# Tuning a minibinder against an acyl carrier protein

The starting design is a 90-residue helical minibinder that rests its first two helices on an acyl carrier protein from an unclassified Streptomyces.

Target sequence: MDTPASPQSPRTASPQAPGTSDLITGMLVDKFEVDRAAVTPDALMTDLLVDSLMAVELAVTLKDELKVVVTEDELRELPFAEFASRVDGRRGR

Starting binder: NNRLRKAIDKIARLLEKILENNDEDFLDKLLEELLELLEELGPSEELEDIKEDVEELYDRYDDGGVIDDESREEIYLMINAALHVLEANQ

This is the structural model for those sequences.
Amino acid sequence: MDTPASPQSPRTASPQAPGTSDLITGMLVDKFEVDRAAVTPDALMTDLLVDSLMAVELAVTLKDELKVVVTEDELRELPFAEFASRVDGRRGR
Amino acid sequence: NNRLRKAIDKIARLLEKILENNDEDFLDKLLEELLELLEELGPSEELEDIKEDVEELYDRYDDGGVIDDESREEIYLMINAALHVLEANQ
């Protein structure tokens, strides 16, 4: 009565693709030479993208690689964690 | 100047992507950045003509104009002209 029928391999940790936050961090570090230690949840995107061409390049890269559209206001106003959360919610649409 | 060449090459690549996708997001910003780089190249008659053309295109887009196939060709020609001036000045 009480033996739950568990699937053969209940895995508490499955293999995971990199999350959206990790993908954006990689773009910042690899393409723009942003210091990885500077990419914290509280860091403002505008502080990470010190030059406006970097912000445009990130926006184009996100559209090209993730099919996500972001706005100039988001790149200028949001901290990294909120920005990544918005991108994540738009992926796959 | 290697920095300016890299920056202009990056603008060209980004403009090509935007124009291939019929996506005019950030076009005005890219044109503005191009103007700033042209100012750094210094004075020449050829550069002044290019700057005037870029300013007219920027004003057209900023006023809500639609970028059509002719405007795309103008952008391509302006980028190539700027790169040729940069190469001649190295």

On binder helix 1, Lys10, Ile11, Leu14 and Lys17 lie along the target's Leu53, Glu57 and Val60, with the lysines forming salt bridges to Glu57 and Asp64. Loop residue Asp23 pairs with target Lys63. On helix 2, Phe26 nestles among target Val56, Ala59, Glu72 and Leu75, Lys29 and Leu30 touch Val56, and Glu33 hydrogen-bonds to Ser52.

All structures and binding effects described here are computed, not measured. Each round mutates the best design so far, called the parent.

## Round 1: I11G, K17R, F26L

What happens when I11G and K17R in helix 1 join F26L in helix 2? The predicted effect is negative. No reliable pose emerges, so the new contacts are unknown. Binder Ile11 and Phe26 both lose nonpolar bulk that lay against the target, a plausible cost, but no mutation is isolated.

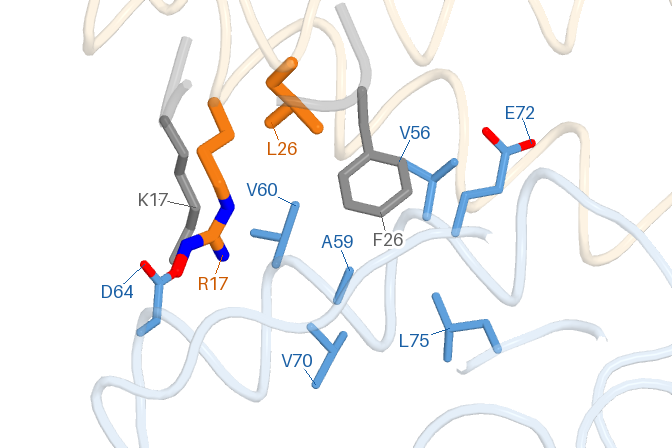
F26L and K17R near target Val56, Val60, Asp64 and Leu75, with old side chains gray, new ones orange and target residues blue. These views use one predicted model apiece and draw its polar contacts as dashes; the discussion ignores those that don't recur across predictions.

## Round 2: K10L, F26I, L30M

How does the all-nonpolar set K10L, F26I and L30M fare? It is predicted to impair binding, and the placement is uncertain. Leucine cannot keep binder Lys10's salt bridge to target Glu57, and both helix 2 mutations reshape the surface facing Val56. Any of these could contribute.

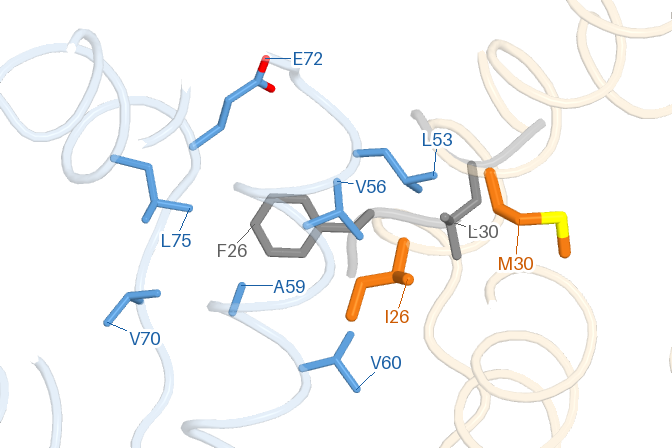
F26I and L30M, overlaid on the parent's pose, near target Leu53, Val56 and Leu75.

## Round 3: F26I

What does F26I do alone? The predicted effect is roughly neutral, and the parent stays. The pose is unreliable, however, so this does not show that isoleucine can fill the phenyl ring's place between target Val56 and Leu75.

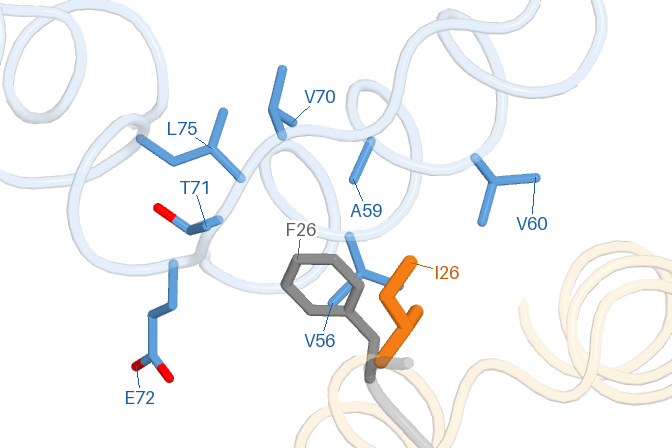
F26I beside target Val56, Ala59, Glu72 and Leu75.

## Round 4: A7I, F26V, K29M

What follows from A7I in helix 1 with F26V and K29M in helix 2? The modelled interface deteriorates, with no dependable pose. Binder Ala7 only grazed target Leu53, while Phe26 and Lys29 touched Val56. Valine may leave a gap where the ring sat, though the causes cannot be separated.

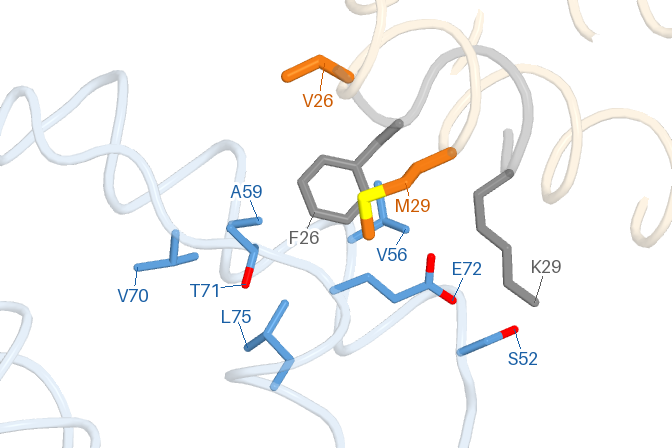
F26V and K29M, superposed on the parent's pose, near target Ser52, Val56 and Glu72.

## Round 5: I18L, E33Q

Do the conservative mutations I18L and E33Q matter? Predicted binding is essentially unchanged, so neither is kept. Binder Leu18 sits against target Val60, which isoleucine only brushed. Gln33 keeps the hydrogen bond to Ser52 and reaches Leu53, and Phe26 adds Thr71. Extra contacts need not mean a better design.

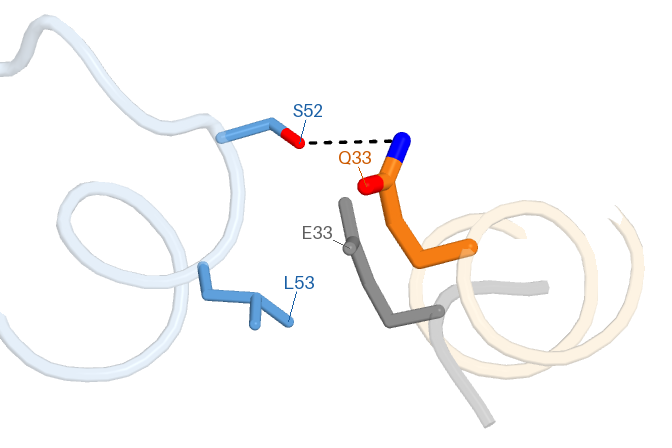
E33Q beside target Ser52 and Leu53.

## Round 6: L14H, D23W

How does the binder respond to L14H in helix 1 and D23W in the following loop? The pair is expected to reduce affinity, and no trustworthy pose results. Polar histidine may suit target Val60 less well than leucine, and tryptophan cannot reproduce Asp23's salt bridge with target Lys63.

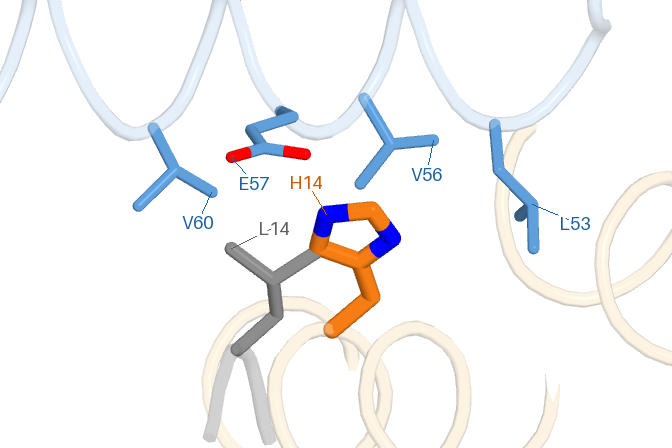
L14H among target Leu53, Val56, Glu57 and Val60.

## Round 7: L14Y, K17W

What comes of placing aromatics on helix 1 with L14Y and K17W? The predicted effect is negative, and the binding mode is unresolved. Both original residues touched target Val60, so the rings may crowd that spot. Tryptophan also lacks the charge that paired with target Asp64.

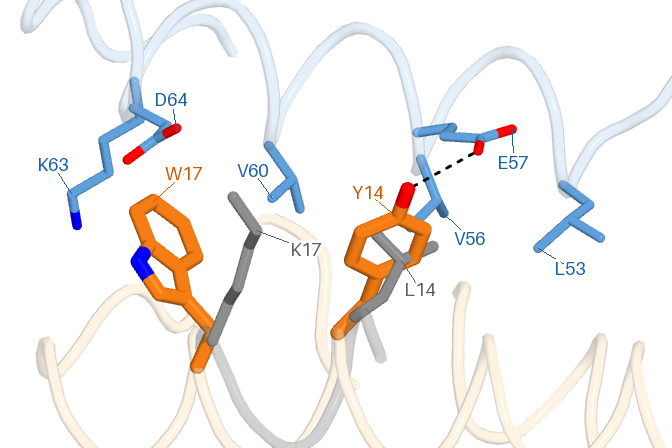
L14Y and K17W near target Glu57, Val60 and Asp64.

## Round 8: A7R, K29I, M78L

What do A7R, K29I and M78L, spread over helices 1, 2 and 4, do together? They are predicted to improve binding, and all pass into the new parent. Binder Arg7 forms a salt bridge with target Asp51, beyond alanine's reach. Ile29 keeps Val56 and adds Glu72, while position 78 has no lasting target contact before or after. The charge pair and nonpolar packing are both plausible contributors.

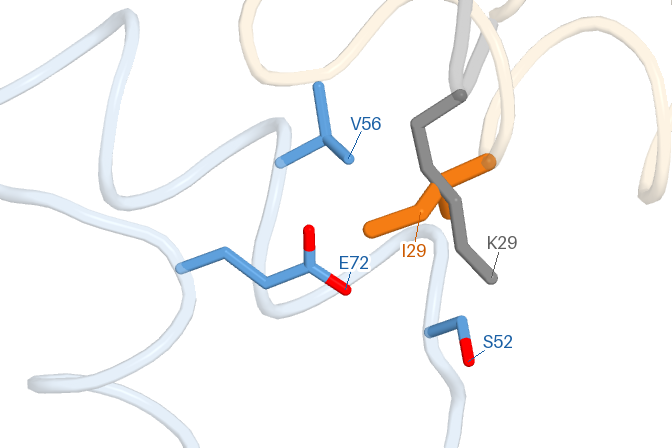
K29I beside target Ser52, Val56 and Glu72.

## Round 9: N21L, D23I

What happens when N21L and D23I make the end of helix 1 and its loop nonpolar? The modelled interface improves greatly, and this design becomes the parent. Binder Asn21 had no stable contact, and in this parent Asp23 only skimmed target Lys63. Now Leu21 lies against Val60 and Lys63, with a backbone hydrogen bond to the latter. Ile23 meets Ala59, Val60 and Val69, and Phe26 gains Val70. Together the mutations probably bury a hydrophobic patch that the polar residues left open.

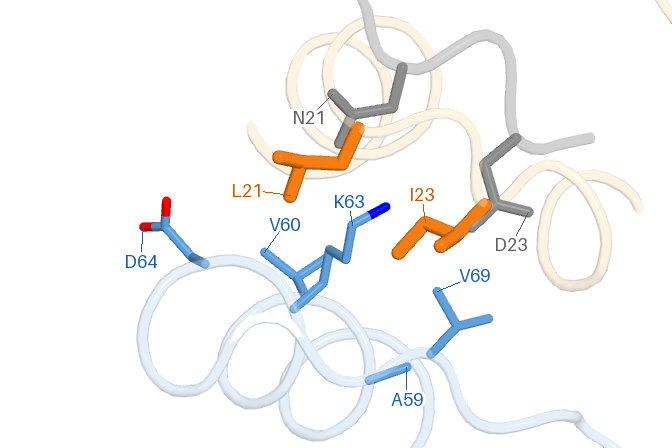
N21L and D23I near target Ala59, Val60, Lys63 and Val69.

## Round 10: K17R, I67L

How do K17R in helix 1 and I67L in a loop compare with the parent? The predicted effect is neutral, and they are dropped. Binder Arg17, long and positive like lysine, preserves both the Val60 contact and the Asp64 salt bridge. Position 67 stays clear of the target.

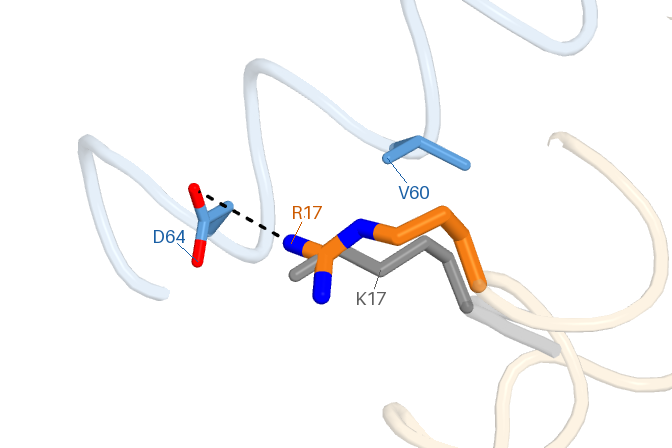
K17R beside target Val60 and Asp64.

## Round 11: R7Q

What does R7Q, an uncharged substitution early in helix 1, do? It is expected to reduce affinity. Binder Arg7 paired with target Asp51 and leaned on Leu53, whereas glutamine holds neither. This suggests that arginine's charge and reach both count.

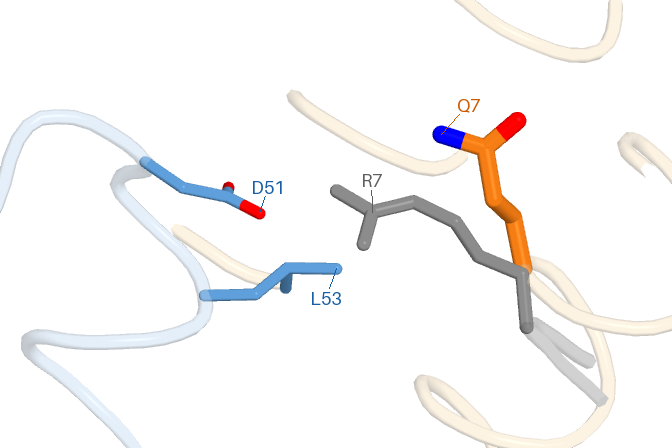
R7Q near target Asp51 and Leu53.

## Round 12: L30A

What is the effect of L30A in helix 2? The modelled interface deteriorates. Alanine no longer reaches target Val56. Binder Arg7 and Lys10 also slip off Leu53, and Arg13 loses its salt bridge to Glu57, so Leu30 may help seat helix 1 as well.

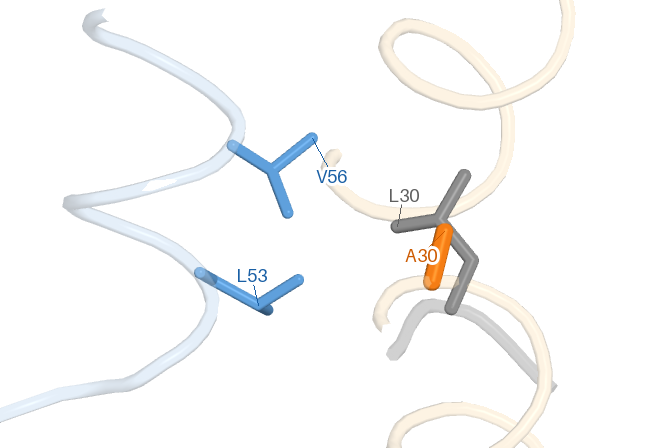
L30A near target Leu53 and Val56.

## Round 13: R13W

How does R13W in helix 1 fare? The predicted effect is positive, and Trp13 is carried forward. The binder's salt bridge to target Glu57 from this position gives way to ring packing against the same residue, and Glu33 loses its hydrogen bond to Ser52. The broad ring may bury more surface while Lys10 still answers Glu57's charge.

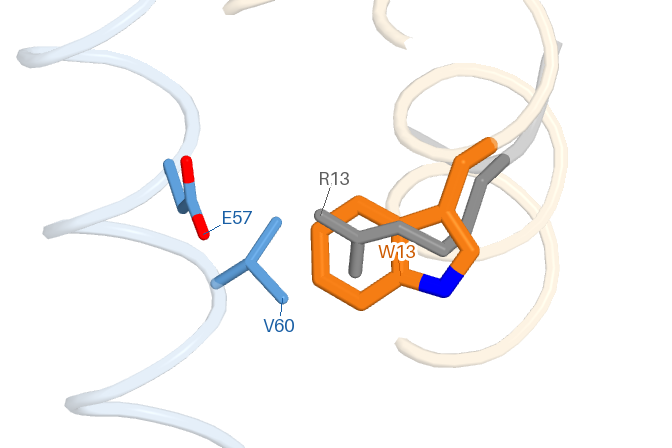
R13W beside target Glu57 and Val60.

## Round 14: R7G, K10A

What follows when R7G and K10A shorten side chains on helix 1? They are predicted to impair binding severely. The salt bridges to target Asp51 and Glu57 vanish, though Ala10 still touches Leu53. Binder Trp13 and Leu14 gain Val60 and Lys17 pairs with Asp64, but Leu21, Ile23 and Phe26 each shed a contact. The lost charges probably helped position the binder, and glycine may also loosen the helix.

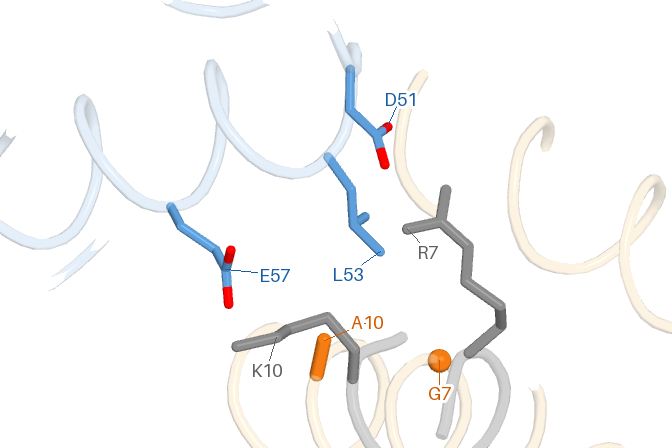
R7G and K10A near target Asp51, Leu53 and Glu57.

## Round 15: F26Q, I29L

What do F26Q and I29L do to helix 2's fit? The modelled interface deteriorates sharply. Binder Phe26 spanned target Val56, Ala59, Val70, Thr71, Glu72 and Leu75, but glutamine retains only Ala59. Leu29 keeps Val56 and Glu72 while losing Ser52. Despite some new helix 1 contacts, Leu21 and Ile23 loosen. Losing the ring from a largely nonpolar pocket is the likelier cause, though it is not isolated.

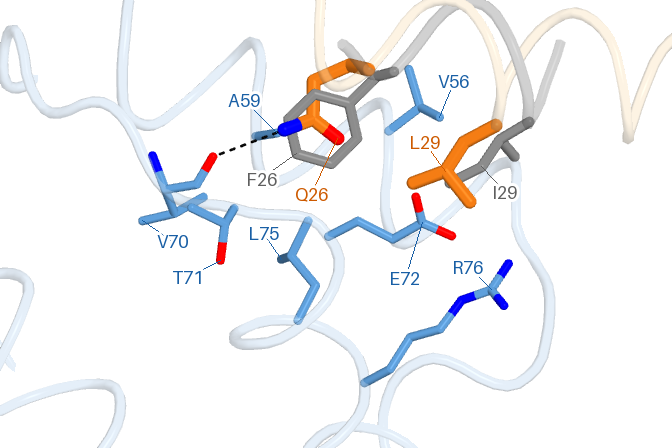
F26Q and I29L among target Val56, Ala59, Glu72 and Leu75.

## Round 16: K17N

How much does K17N in helix 1 change? The predicted effect is strongly negative. Asparagine touches target Val60 just as lysine does, so local contacts do not explain the drop. Elsewhere, binder Arg7 loses Asp51 and Leu53, Leu21 loses its hydrogen bond, and Glu33 nears the like-charged Asp51. Since arginine was tolerated in round 10, length, positive charge or helix stability may matter here.

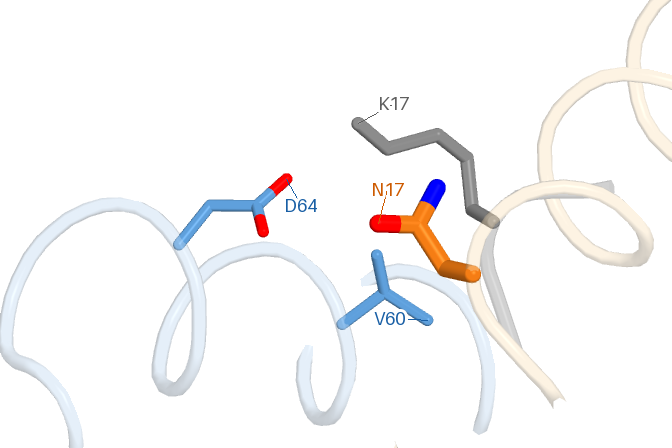
K17N beside target Val60 and Asp64.

## Round 17: D49S, D68S, I75G

What about D49S in helix 3, D68S in a loop and I75G in helix 4? They are expected to reduce affinity. None of these binder positions steadily touches the target, yet Leu21, Ile23 and Phe26 lose contacts, and Glu33 approaches Asp51 while regaining its Ser52 bond. The effect seems indirect, perhaps through glycine weakening the binder's fold.

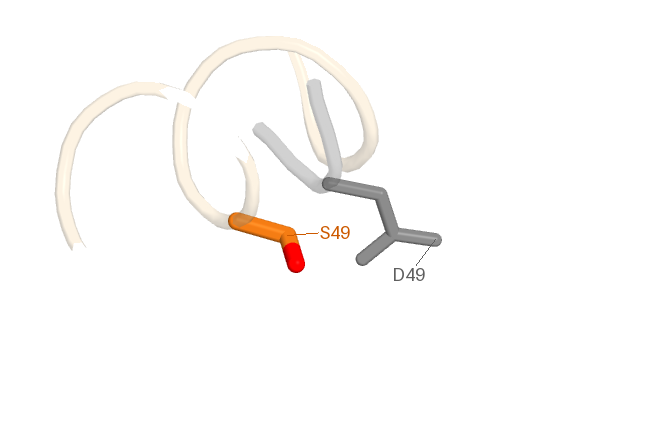
D49S, with no target residue near enough to be drawn.

## Round 18: E40A, E45P

Do E40A in helix 2 and E45P in helix 3 make a difference? Predicted binding holds about level, and the parent is retained. Neither position engages the target before or after, which probably explains the tolerance.

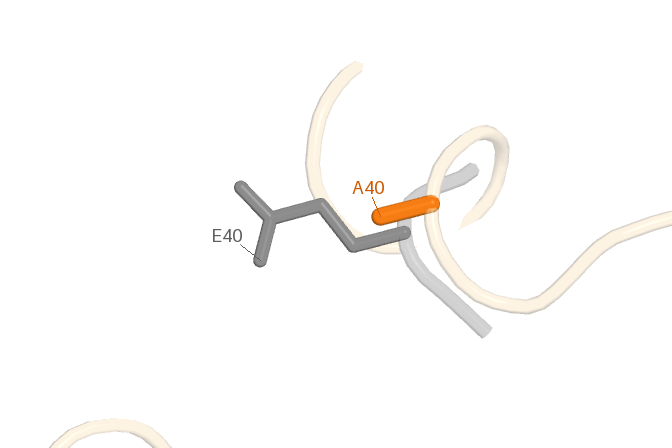
E40A, with no target residue within drawing range.

## Round 19: L30Y

What happens with an aromatic in helix 2, through L30Y? The mutation is predicted to impair binding. Tyrosine only grazes target Leu53 and Val56, where leucine sat firmly on Val56. Binder Lys10, Trp13 and Leu14 gain contacts, but Arg7 loses Asp51 and Leu53, and Leu21 leaves Val60. With alanine also unfavorable, this position appears to need a leucine-sized side chain.

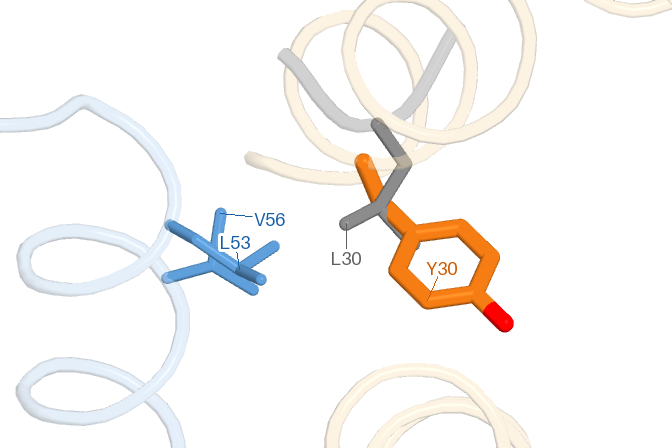
L30Y near target Leu53 and Val56.

## The resulting design

The best design comes from round 13 and carries A7R, R13W, N21L, D23I, K29I and M78L. Its modelled interface is confidently placed and greatly improved over the start.

Final binder: NNRLRKRIDKIAWLLEKILELNIEDFLDILLEELLELLEELGPSEELEDIKEDVEELYDRYDDGGVIDDESREEIYLLINAALHVLEANQ

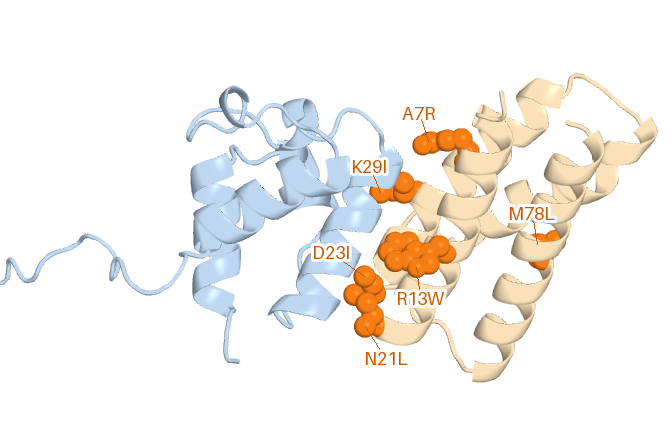
The whole final complex, with the target pale blue, the binder pale orange and side chains that differ from the start as orange spheres.

## What this target wants

The predictions favor nonpolar cover over the target's Leu53, Val56, Ala59 and Val60, extending toward Leu75. Binder Phe26 makes the broadest contact, supported by Ile29 and a closely fitting Leu30, while Ile11 and Leu14 cover Leu53. Leu21 and Ile23, which together bring the largest predicted gain, extend the cover toward Lys63.

Along the acidic edge, the predictions favor Arg7 opposite target Asp51, Lys10 and a packing Trp13 at Glu57, and lysine or arginine at binder position 17, near Val60 and Asp64.

They disfavor short or uncharged replacements at binder positions 7 and 17, and alanine or tyrosine at 30. Less certainly, because the mutations came in groups, they argue against removing Lys10's charge, making position 26 polar, placing rings at 14 and introducing glycine into helices, even away from the interface.